Reading an antibody interface one design at a time

A methionine at the very start of the target chain lies at one edge of this binding site, which spreads across helices, strands and loops. The target is a DUF1797 domain-containing protein from Bacillaceae, and the binder is an antibody Fv. Every structure and outcome here is computed, and none is measured.

Target sequence: MSLDHIKNMLKTMMFYGNSQITQTVSKNQKTILSVSYKKENNMFEITYLEPAAIETHSDVDSTALAIEEAIHSHVKTPS

Starting Fv: VH: EVQLVESGGGLVQPGGSLRLSCAASGFTFSDYDMSWVRQAPGKGLEWVSLISDYDFIFYADSVKGRFIISRDNSKNTLYLQMNSLRAEDTAVYYCARLLDGYFSGVWGQGTTVTVSS VL: DIQLTQSPSFLSASVGDRVTITCRASQGVENYFAWYQQKPGKAPKLLIYGVSSLQSGVPSRFSGSGSGTEFKLTISSLQPEDFATYYCQQSLFAPDITFGQGTRLEIK

This is the structural model for those sequences.
């Protein structure tokens, strides 16, 4: 998934403005994180699963970079 | 050689269900965004749904709540579960592999769904 | 929804002609714009993506141009195998991916 695809997904969440929609990022049925857009604050909220953490971001670009980094780290999992 | 082969089309009554499959070969399926596009008889193209390589899912409003897109990367297969089918869902359904920007770079040959009494 | 309107809906032209098909969007779509060719009984085929980028294997007589709300597909010298229906597409925001109604091109 490219940075441009992540940005397009985030822009879609902002643009269509569904109430508190949460999008799950997963691979092979393994969840990596979830992201939601909070219209009341105009903030994205990322919920990581490993390690459990919550981040907030005010714009598409910073949110997209955080998601891309998490995806990249998942691919590097040692075995 | 890159190939997409749809299957699972058929005749079904209104309110019925059908599951479409798209078998992919010749590329690393798990790395690509995938979509379904349909074409009613004698009509133009209509985008139906997409699923990213990290399972971001989007639906056209016309199918939201009735259709479920999914992928199984271990089987190199894309699916479309179609529920509560209506006459207006009658179409050829194409599987597509997406480029960046959600352009349909590779298409299957389609599978036909007919919803009629 | 972003609506795409193609003009003309139907076009008849001779081999060797320069043909232009226009697509107008109801709002700006940036470079999230593509053209497809569909021959009778076949799946569509991507011709042009990102407004003007030629897909691999597509003849160089096809070109795309435009910006904002108006886009054009041009065939510089029409060939007999170019008989087809042509569709424009925008993808600015999924789930609002839409196609034009199509332009049917017949060769005289």
């Amino acid at each position: 998934m490219s940075l441009d695809h992540i940005k397009n997904m985030l822009k879609t969440m902002m643009f269509y403005g569904n109430s508190q929609i949460t999008q799950t990022v997963s691979k092979n049925q393994k969840t990596i994180l979830s992201v939601s857009y909070k219209k009341e604050n105009n903030m994205f909220e990322i919920t990581y699963l490993e390690p459990a953490a919550i981040e907030t971001h005010s714009d598409v670009d910073s949110t997209a970079l955080a998601i891309e980094e998490a995806i990249h780290s998942h691919v590097k999992t040692p075995s | 050689e890159v190939q997409l082969v749809e299957s699972g089309g058929g005749l079904v009554q209104p309110g019925g269900s059908l599951r479409l499959s798209c078998a992919a070969s010749g590329f690393t399926f798990s790395d690509y965004d995938m979509s379904w596009v349909r074409q009613a008889p004698g009509k133009g193209l209509e985008w139906v749904s997409l699923i990213s390589d990290y399972d971001f899912i989007f639906y056209a409003d016309s199918v939201k709540g009735r259709f479920i897109i999914s992928r199984d990367n271990s089987k190199n297969t894309l699916y479309l579960q179609m529920n509560s089918l209506r006459a207006e869902d009658t179409a050829v359904y194409y599987c597509a592999r997406l480029l960046d920007g959600y352009f349909s770079g590779v298409w299957g040959q389609g599978t036909t769904v007919t919803v009629s009494s | 929804d972003i609506q795409l309107t193609q003009s003309p809906s139907f076009l008849s032209a001779s081999v060797g002609d320069r043909v232009t098909i226009t697509c107008r969007a109801s709002q700006g779509v940036e470079n999230y714009f593509a053209w497809y060719q569909q021959k009778p009984g076949k799946a569509p085929k991507l011709l042009i993506y990102g407004v003007s980028s030629l897909q691999s294997g597509v003849p160089s007589r096809f070109s795309g141009s435009g910006s904002g709300t108006e886009f054009k597909l041009t065939i510089s010298s029409l060939q007999p195998e170019d008989f087809a229906t042509y569709y424009c597409q925008q993808s600015l925001f999924a789930p609002d991916i839409t196609f034009g109604q199509g332009t049917r091109l017949e060769i005289k």

Binder residues carry the label VH or VL, and unlabelled residues belong to the target. Numbering runs sequentially along each chain, without an antibody scheme. At the start, CDR-H2 lies against Met1, Met9 and the strand around Val25, CDR-H3 meets His5 and Asn8, and CDR-L3 covers the stretch from Lys11 to Tyr16. Each design is made from, and compared with, the best so far, called the reference.

1. What does VH p.Tyr54Arg do in CDR-H2? Result: it ranks worse. VH Tyr54 rests against Met1, Val25, Lys27, Ile32 and Ile71 and forms a backbone-to-backbone hydrogen bond with Ser26. Arginine yields no reliable pose, perhaps because a flexible, positive side chain suits neither the greasy patch nor the neighbouring lysine.

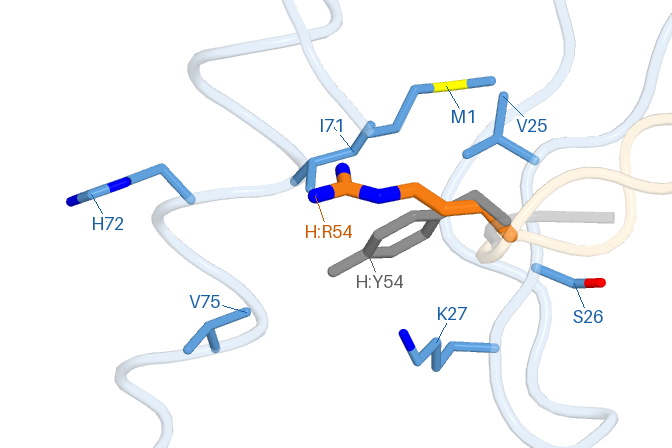
VH p.Tyr54Arg is overlaid on the earlier pose near Met1, Val25, Lys27 and Ile71, with the old side chain gray, the new one orange and target residues blue. Throughout, dashed lines are the polar contacts of just the one model drawn; only those that persist from model to model count as bonds in the text.

2. How does VH p.Gly101Phe + VL p.Phe93Tyr fare, in CDR-H3 and CDR-L3? Result: the pair comes out behind in the prediction. VH Gly101 only grazes His5, while VL Phe93 leans on Lys11 and Phe15. The mutant cannot be placed with confidence. A ring replacing glycine may crowd the loop, but the two effects cannot be separated.

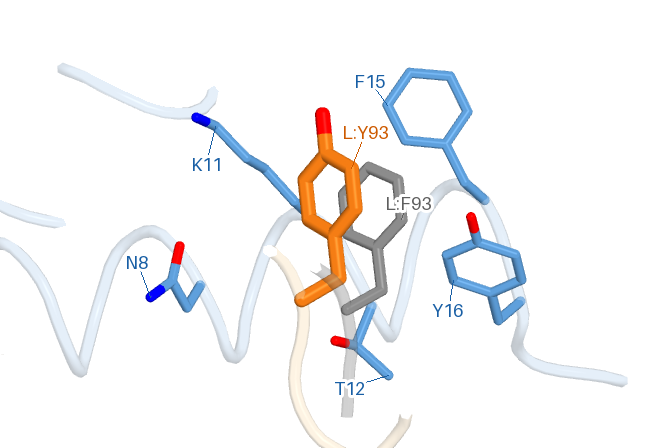
VL p.Phe93Tyr is shown with Lys11, Thr12, Phe15 and Tyr16.

3. What follows from VH p.Leu99Asn in CDR-H3? Result: it ranks about level, and the reference stays. Neither side chain touches the target consistently, which probably explains why a polar residue can replace a greasy one.

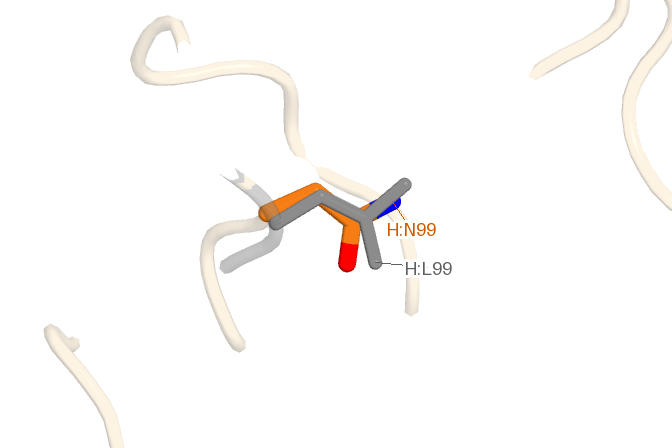
VH p.Leu99Asn is shown with no target residue close enough to draw.

4. What happens with VH p.Asp53Glu in CDR-H2? Result: it is predicted to bind worse. VH Asp53 sits against Met1 and hydrogen-bonds to its backbone, whereas glutamate gives no dependable pose. The charge is unchanged, so the extra carbon may carry the acid beyond its partner.

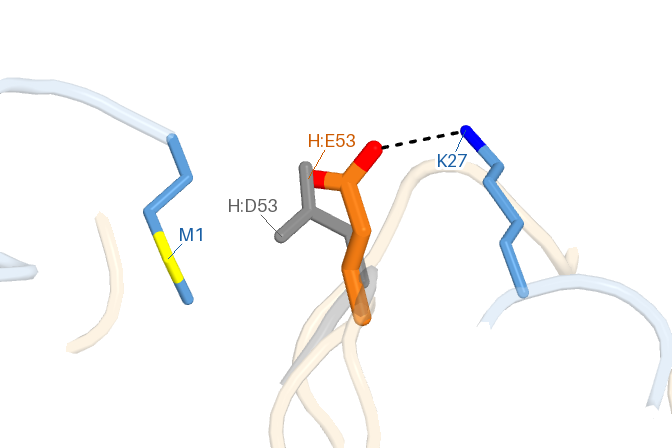
VH p.Asp53Glu is shown beside Met1 and Lys27.

5. Where does VH p.Asp53Phe + VH p.Asp100Ser land, in CDR-H2 and CDR-H3? Result: it ranks far worse. The two aspartates touch and hydrogen-bond to Met1 and His5, respectively, and without them the pose is uncertain. Phenylalanine has no polar side-chain group and serine has less reach, so either could contribute.

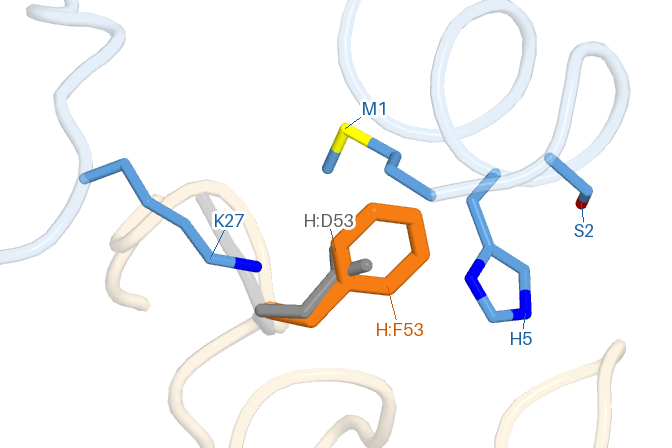
VH p.Asp53Phe is overlaid on the earlier pose near Met1, His5 and Lys27.

6. How does VL p.Ala94Pro compare, in CDR-L3? Result: it falls behind in the prediction. The backbone of VL Ala94 hydrogen-bonds to Thr12, and the proline version finds no convincing placement. Proline lacks an amide hydrogen and restricts the backbone, either of which could disrupt that bond.

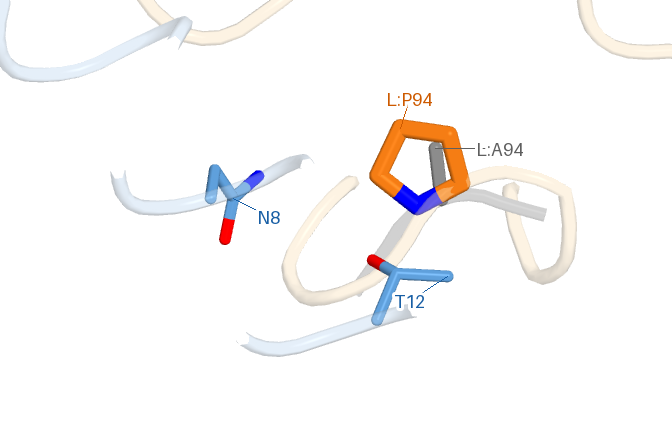
VL p.Ala94Pro is shown with Asn8 and Thr12.

7. What does VH p.Leu99Arg + VL p.Phe93Tyr bring to CDR-H3 and CDR-L3? Result: it ranks better and becomes the reference. VH Arg99, like the leucine, makes no lasting target contact. VL Tyr93 keeps its ring on Phe15 but loses the contact with Lys11. These contacts do not explain the gain, and neither mutation can be credited alone. Tyrosine is evidently tolerated, which casts suspicion on VH Phe101 in design 2.

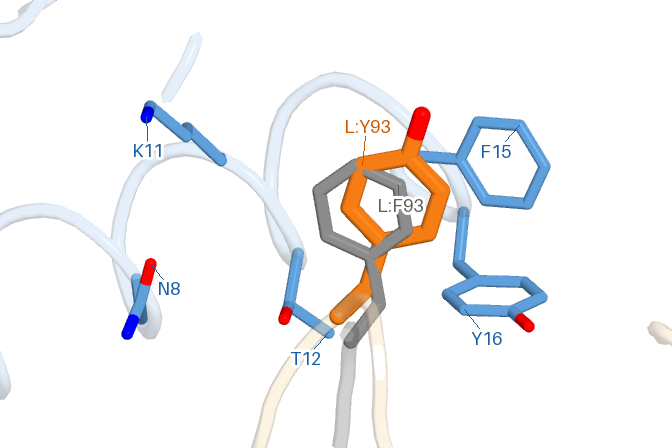
VL p.Phe93Tyr is shown among Asn8, Lys11, Phe15 and Tyr16.

8. What is the effect of VH p.Asp53Ile in CDR-H2? Result: it is predicted to bind far worse. In the reference, VH Asp53 hydrogen-bonds to the Met1 backbone and, through its own backbone, to Lys27. Isoleucine leaves the pose unresolved. Together with the glutamate result, this suggests a need for a short, polar side chain.

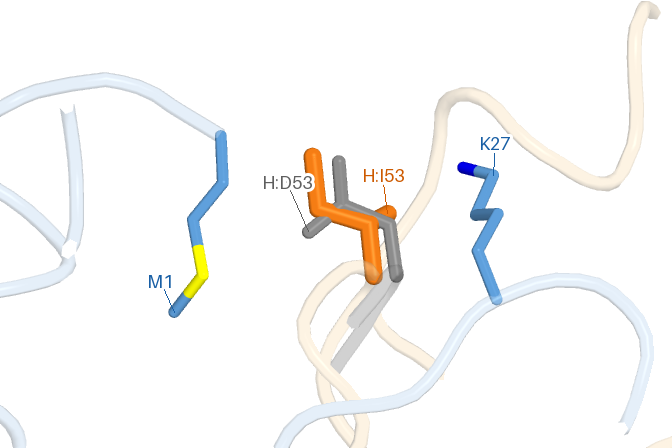
VH p.Asp53Ile is overlaid on the earlier pose beside Met1 and Lys27.

9. How does VH p.Tyr54Leu perform in CDR-H2? Result: it comes out far behind in the prediction. The tyrosine spans the patch from Met1 to Ile71, while leucine produces no trustworthy pose. Greasiness alone seems insufficient, and a broad, flat ring may be what fits.

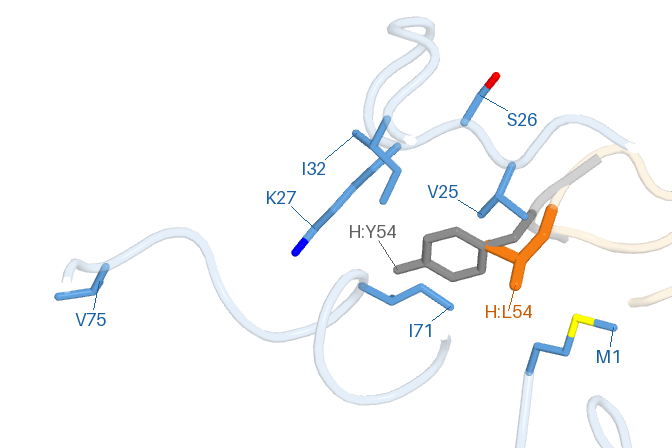
VH p.Tyr54Leu is shown with Met1, Val25, Lys27, Ile32 and Ile71.

10. What comes of VL p.Pro95Ala in CDR-L3? Result: it ranks far better and is carried forward. In the reference, VL Pro95 touches Thr12. The alanine lies against Tyr16 instead, and VL Tyr93 gains a contact with Lys11. Removing the proline ring plausibly lets the loop settle more closely along the helix.

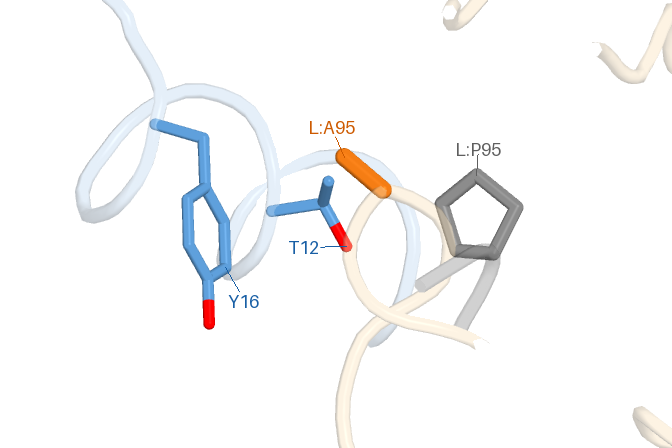
VL p.Pro95Ala is shown near Thr12 and Tyr16, with the old binder overlaid on the new pose.

11. How does VH p.Ser30Ile + VH p.Asp55Ser fare, in CDR-H1 and CDR-H2? Result: the pair is predicted to bind far worse. VH Ser30 hydrogen-bonds through its backbone to Lys27, and VH Asp55 bonds to Ser26. No credible pose emerges for the mutant. Added bulk or the lost acid could each upset this polar edge of the strand.

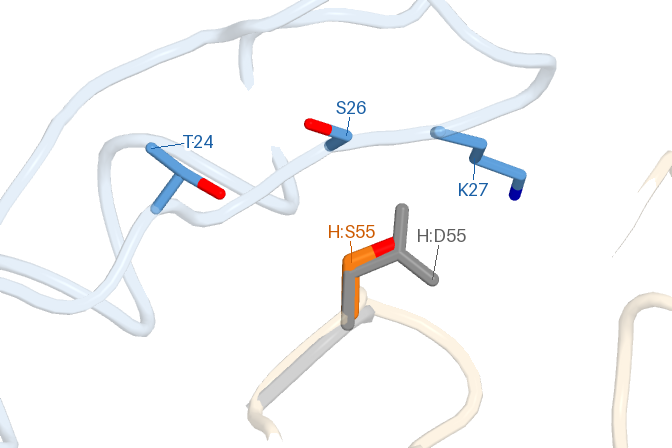
VH p.Asp55Ser is shown with Thr24, Ser26 and Lys27.

12. What does VH p.Arg99Ile do in CDR-H3? Result: the prediction is essentially a tie, so the arginine stays. Neither residue engages the target steadily. This indifference hints that the tyrosine matters more in design 7, though that mutation is not tested alone.

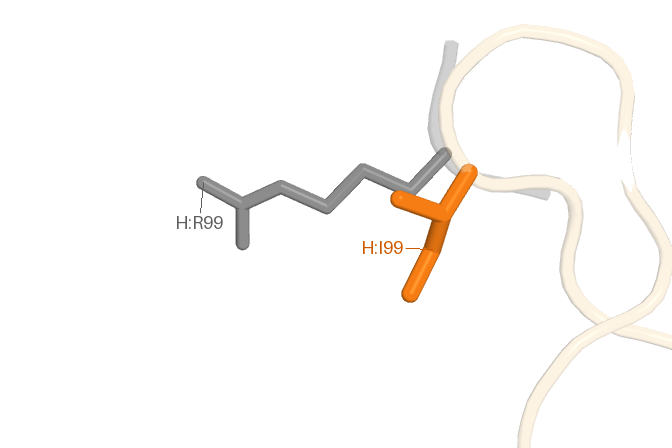
VH p.Arg99Ile is shown without any target residue in drawing range.

13. What happens with VL p.Glu30Gly in CDR-L1? Result: it comes out ahead in the prediction and becomes the reference. Neither residue holds a target contact, yet VH Tyr102 now rests on Asn8. The effect is presumably indirect, perhaps through loop flexibility or removal of a charge.

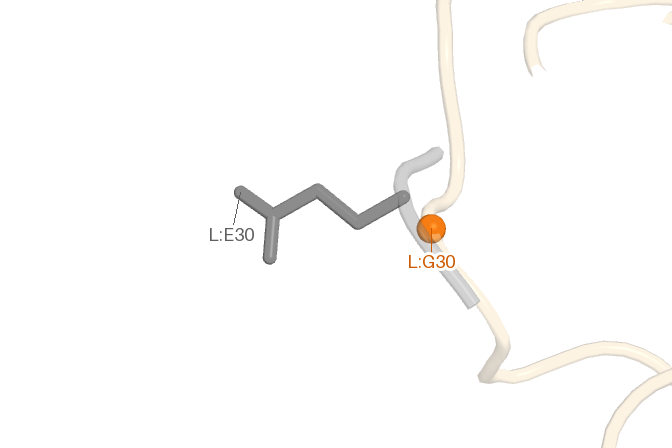
VL p.Glu30Gly is shown with no target residue near enough to include.

14. Where does VH p.Phe58Ile land, in CDR-H2? Result: it ranks far worse. VH Phe58 covers Met9, Thr12 and Met13, and isoleucine gives no secure pose. Methionines pair well with aromatic rings, and a smaller, branched side chain probably cannot cover the same helical face.

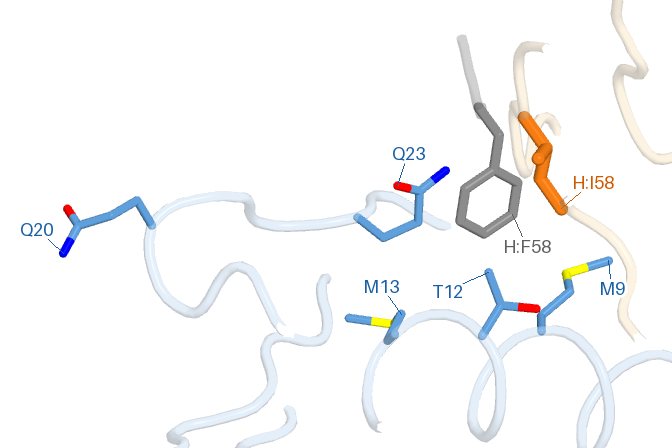
VH p.Phe58Ile is shown with Met9, Thr12 and Met13.

15. What follows from VL p.Leu92Lys + VL p.Ala95Ser in CDR-L3? Result: it falls far behind in the prediction. In the reference, the VL Leu92 backbone bonds to Asn8 and VL Ala95 touches Tyr16. The mutant's placement is unreliable. Both mutations make the loop more polar, and this design cannot tell their effects apart.

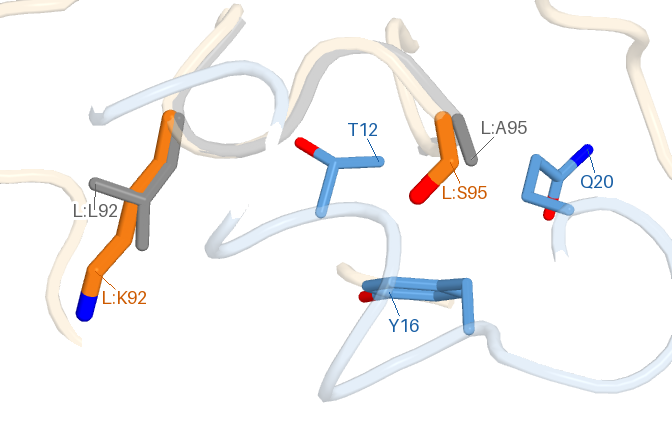
VL p.Leu92Lys + VL p.Ala95Ser is overlaid on the earlier pose near Thr12, Tyr16 and Gln20.

16. How does VH p.Tyr54Ile + VL p.Asp96Trp compare, in CDR-H2 and CDR-L3? Result: it is predicted to bind far worse. VH Ile54 keeps Met1, Val25, Ile71 and the Ser26 backbone bond, but misses Lys27 and Ile32. VL Trp96 touches and hydrogen-bonds to Tyr16, as the aspartate does. The pose shifts: VH Phe56 trades Met1 for Leu10 and Met13, VH Asp53 settles against Met1, and both VH Ser30 and VH Asp53 lose their backbone bonds to Lys27. The missing ring is a plausible cause, given design 9, but the tryptophan may contribute.

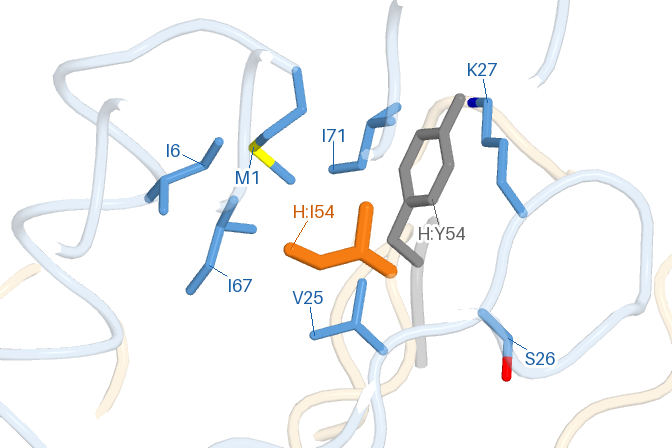
VH p.Tyr54Ile is shown with Met1, Val25, Lys27 and Ile71.

17. What is the effect of VL p.Leu92Lys alone in CDR-L3? Result: it ranks far worse. The backbone bond to Asn8 disappears, and VH Asp55 no longer packs against Ser26. Since lysine offers the same backbone atoms, the leucine side chain may help position the loop. This mutation could account for design 15, leaving the serine's effect unknown.

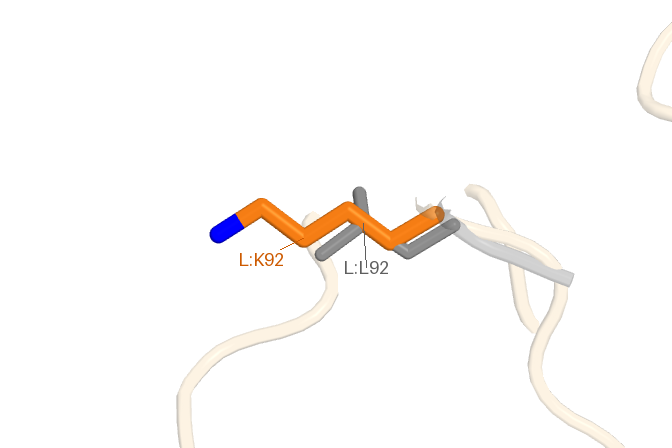
VL p.Leu92Lys is shown with no target residue within drawing distance.

18. What does VH p.Tyr54Phe do in CDR-H2? Result: it comes out behind in the prediction. Phenylalanine keeps all the tyrosine's contacts, although VH Tyr102 loses touch with Asn8. The ring seems to supply the packing, and the local contacts do not explain why the hydroxyl helps.

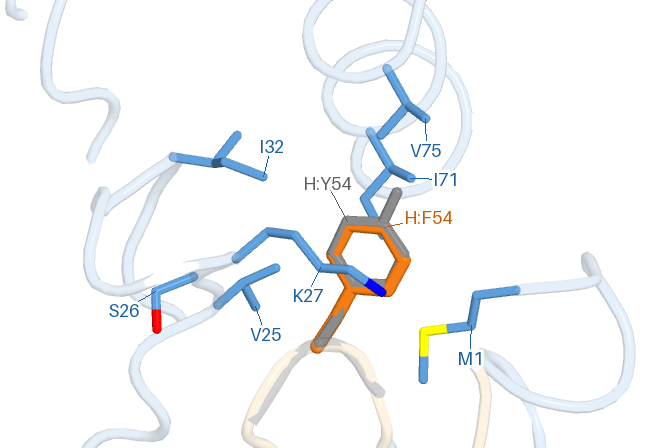
VH p.Tyr54Phe is shown with Met1, Val25, Lys27, Ile32 and Ile71.

The best overall is design 13, which carries VH p.Leu99Arg + VL p.Glu30Gly + VL p.Phe93Tyr + VL p.Pro95Ala. It ranks far better than the start, and its interface is predicted with confidence.

Final Fv: VH: EVQLVESGGGLVQPGGSLRLSCAASGFTFSDYDMSWVRQAPGKGLEWVSLISDYDFIFYADSVKGRFIISRDNSKNTLYLQMNSLRAEDTAVYYCARLRDGYFSGVWGQGTTVTVSS VL: DIQLTQSPSFLSASVGDRVTITCRASQGVGNYFAWYQQKPGKAPKLLIYGVSSLQSGVPSRFSGSGSGTEFKLTISSLQPEDFATYYCQQSLYAADITFGQGTRLEIK

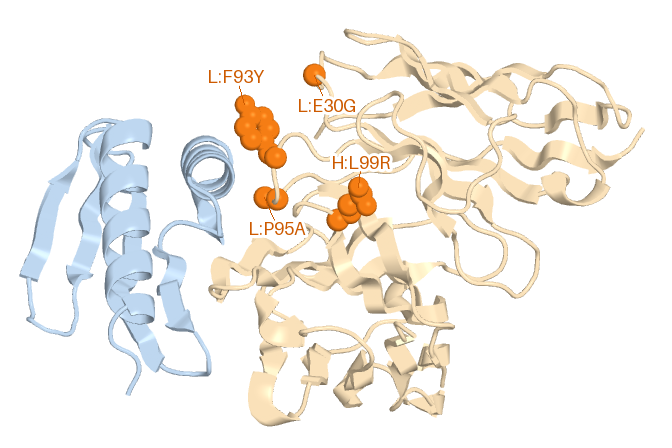
The whole final complex is shown with the target pale blue, the binder pale orange and side chains that differ from the start as orange spheres.

The predictions favor an aromatic CDR-H2 for this target: tyrosine at VH 54 across the patch from Met1 to Ile71, and phenylalanine at VH 58 over Met9, Thr12 and Met13. VH Phe56 also packs here, though no mutation tests it. Around the rings, the best design keeps a short acid at VH 53, with VH Asp55 and the VH Ser30 backbone bonding to Ser26 and Lys27.

In CDR-L3, the predictions favor leucine at VL 92, a ring at VL 93 against Phe15, and alanines at VL 94 and VL 95 beside Thr12 and Tyr16. Away from the target, glycine is preferred to glutamate at VL 30, while VH 99 accepts varied side chains. The changes to avoid, by these predictions, are replacing VH Tyr54 or VH Phe58, making VH 53 longer or greasy, putting lysine at VL 92, and placing proline at VL 94 or VL 95.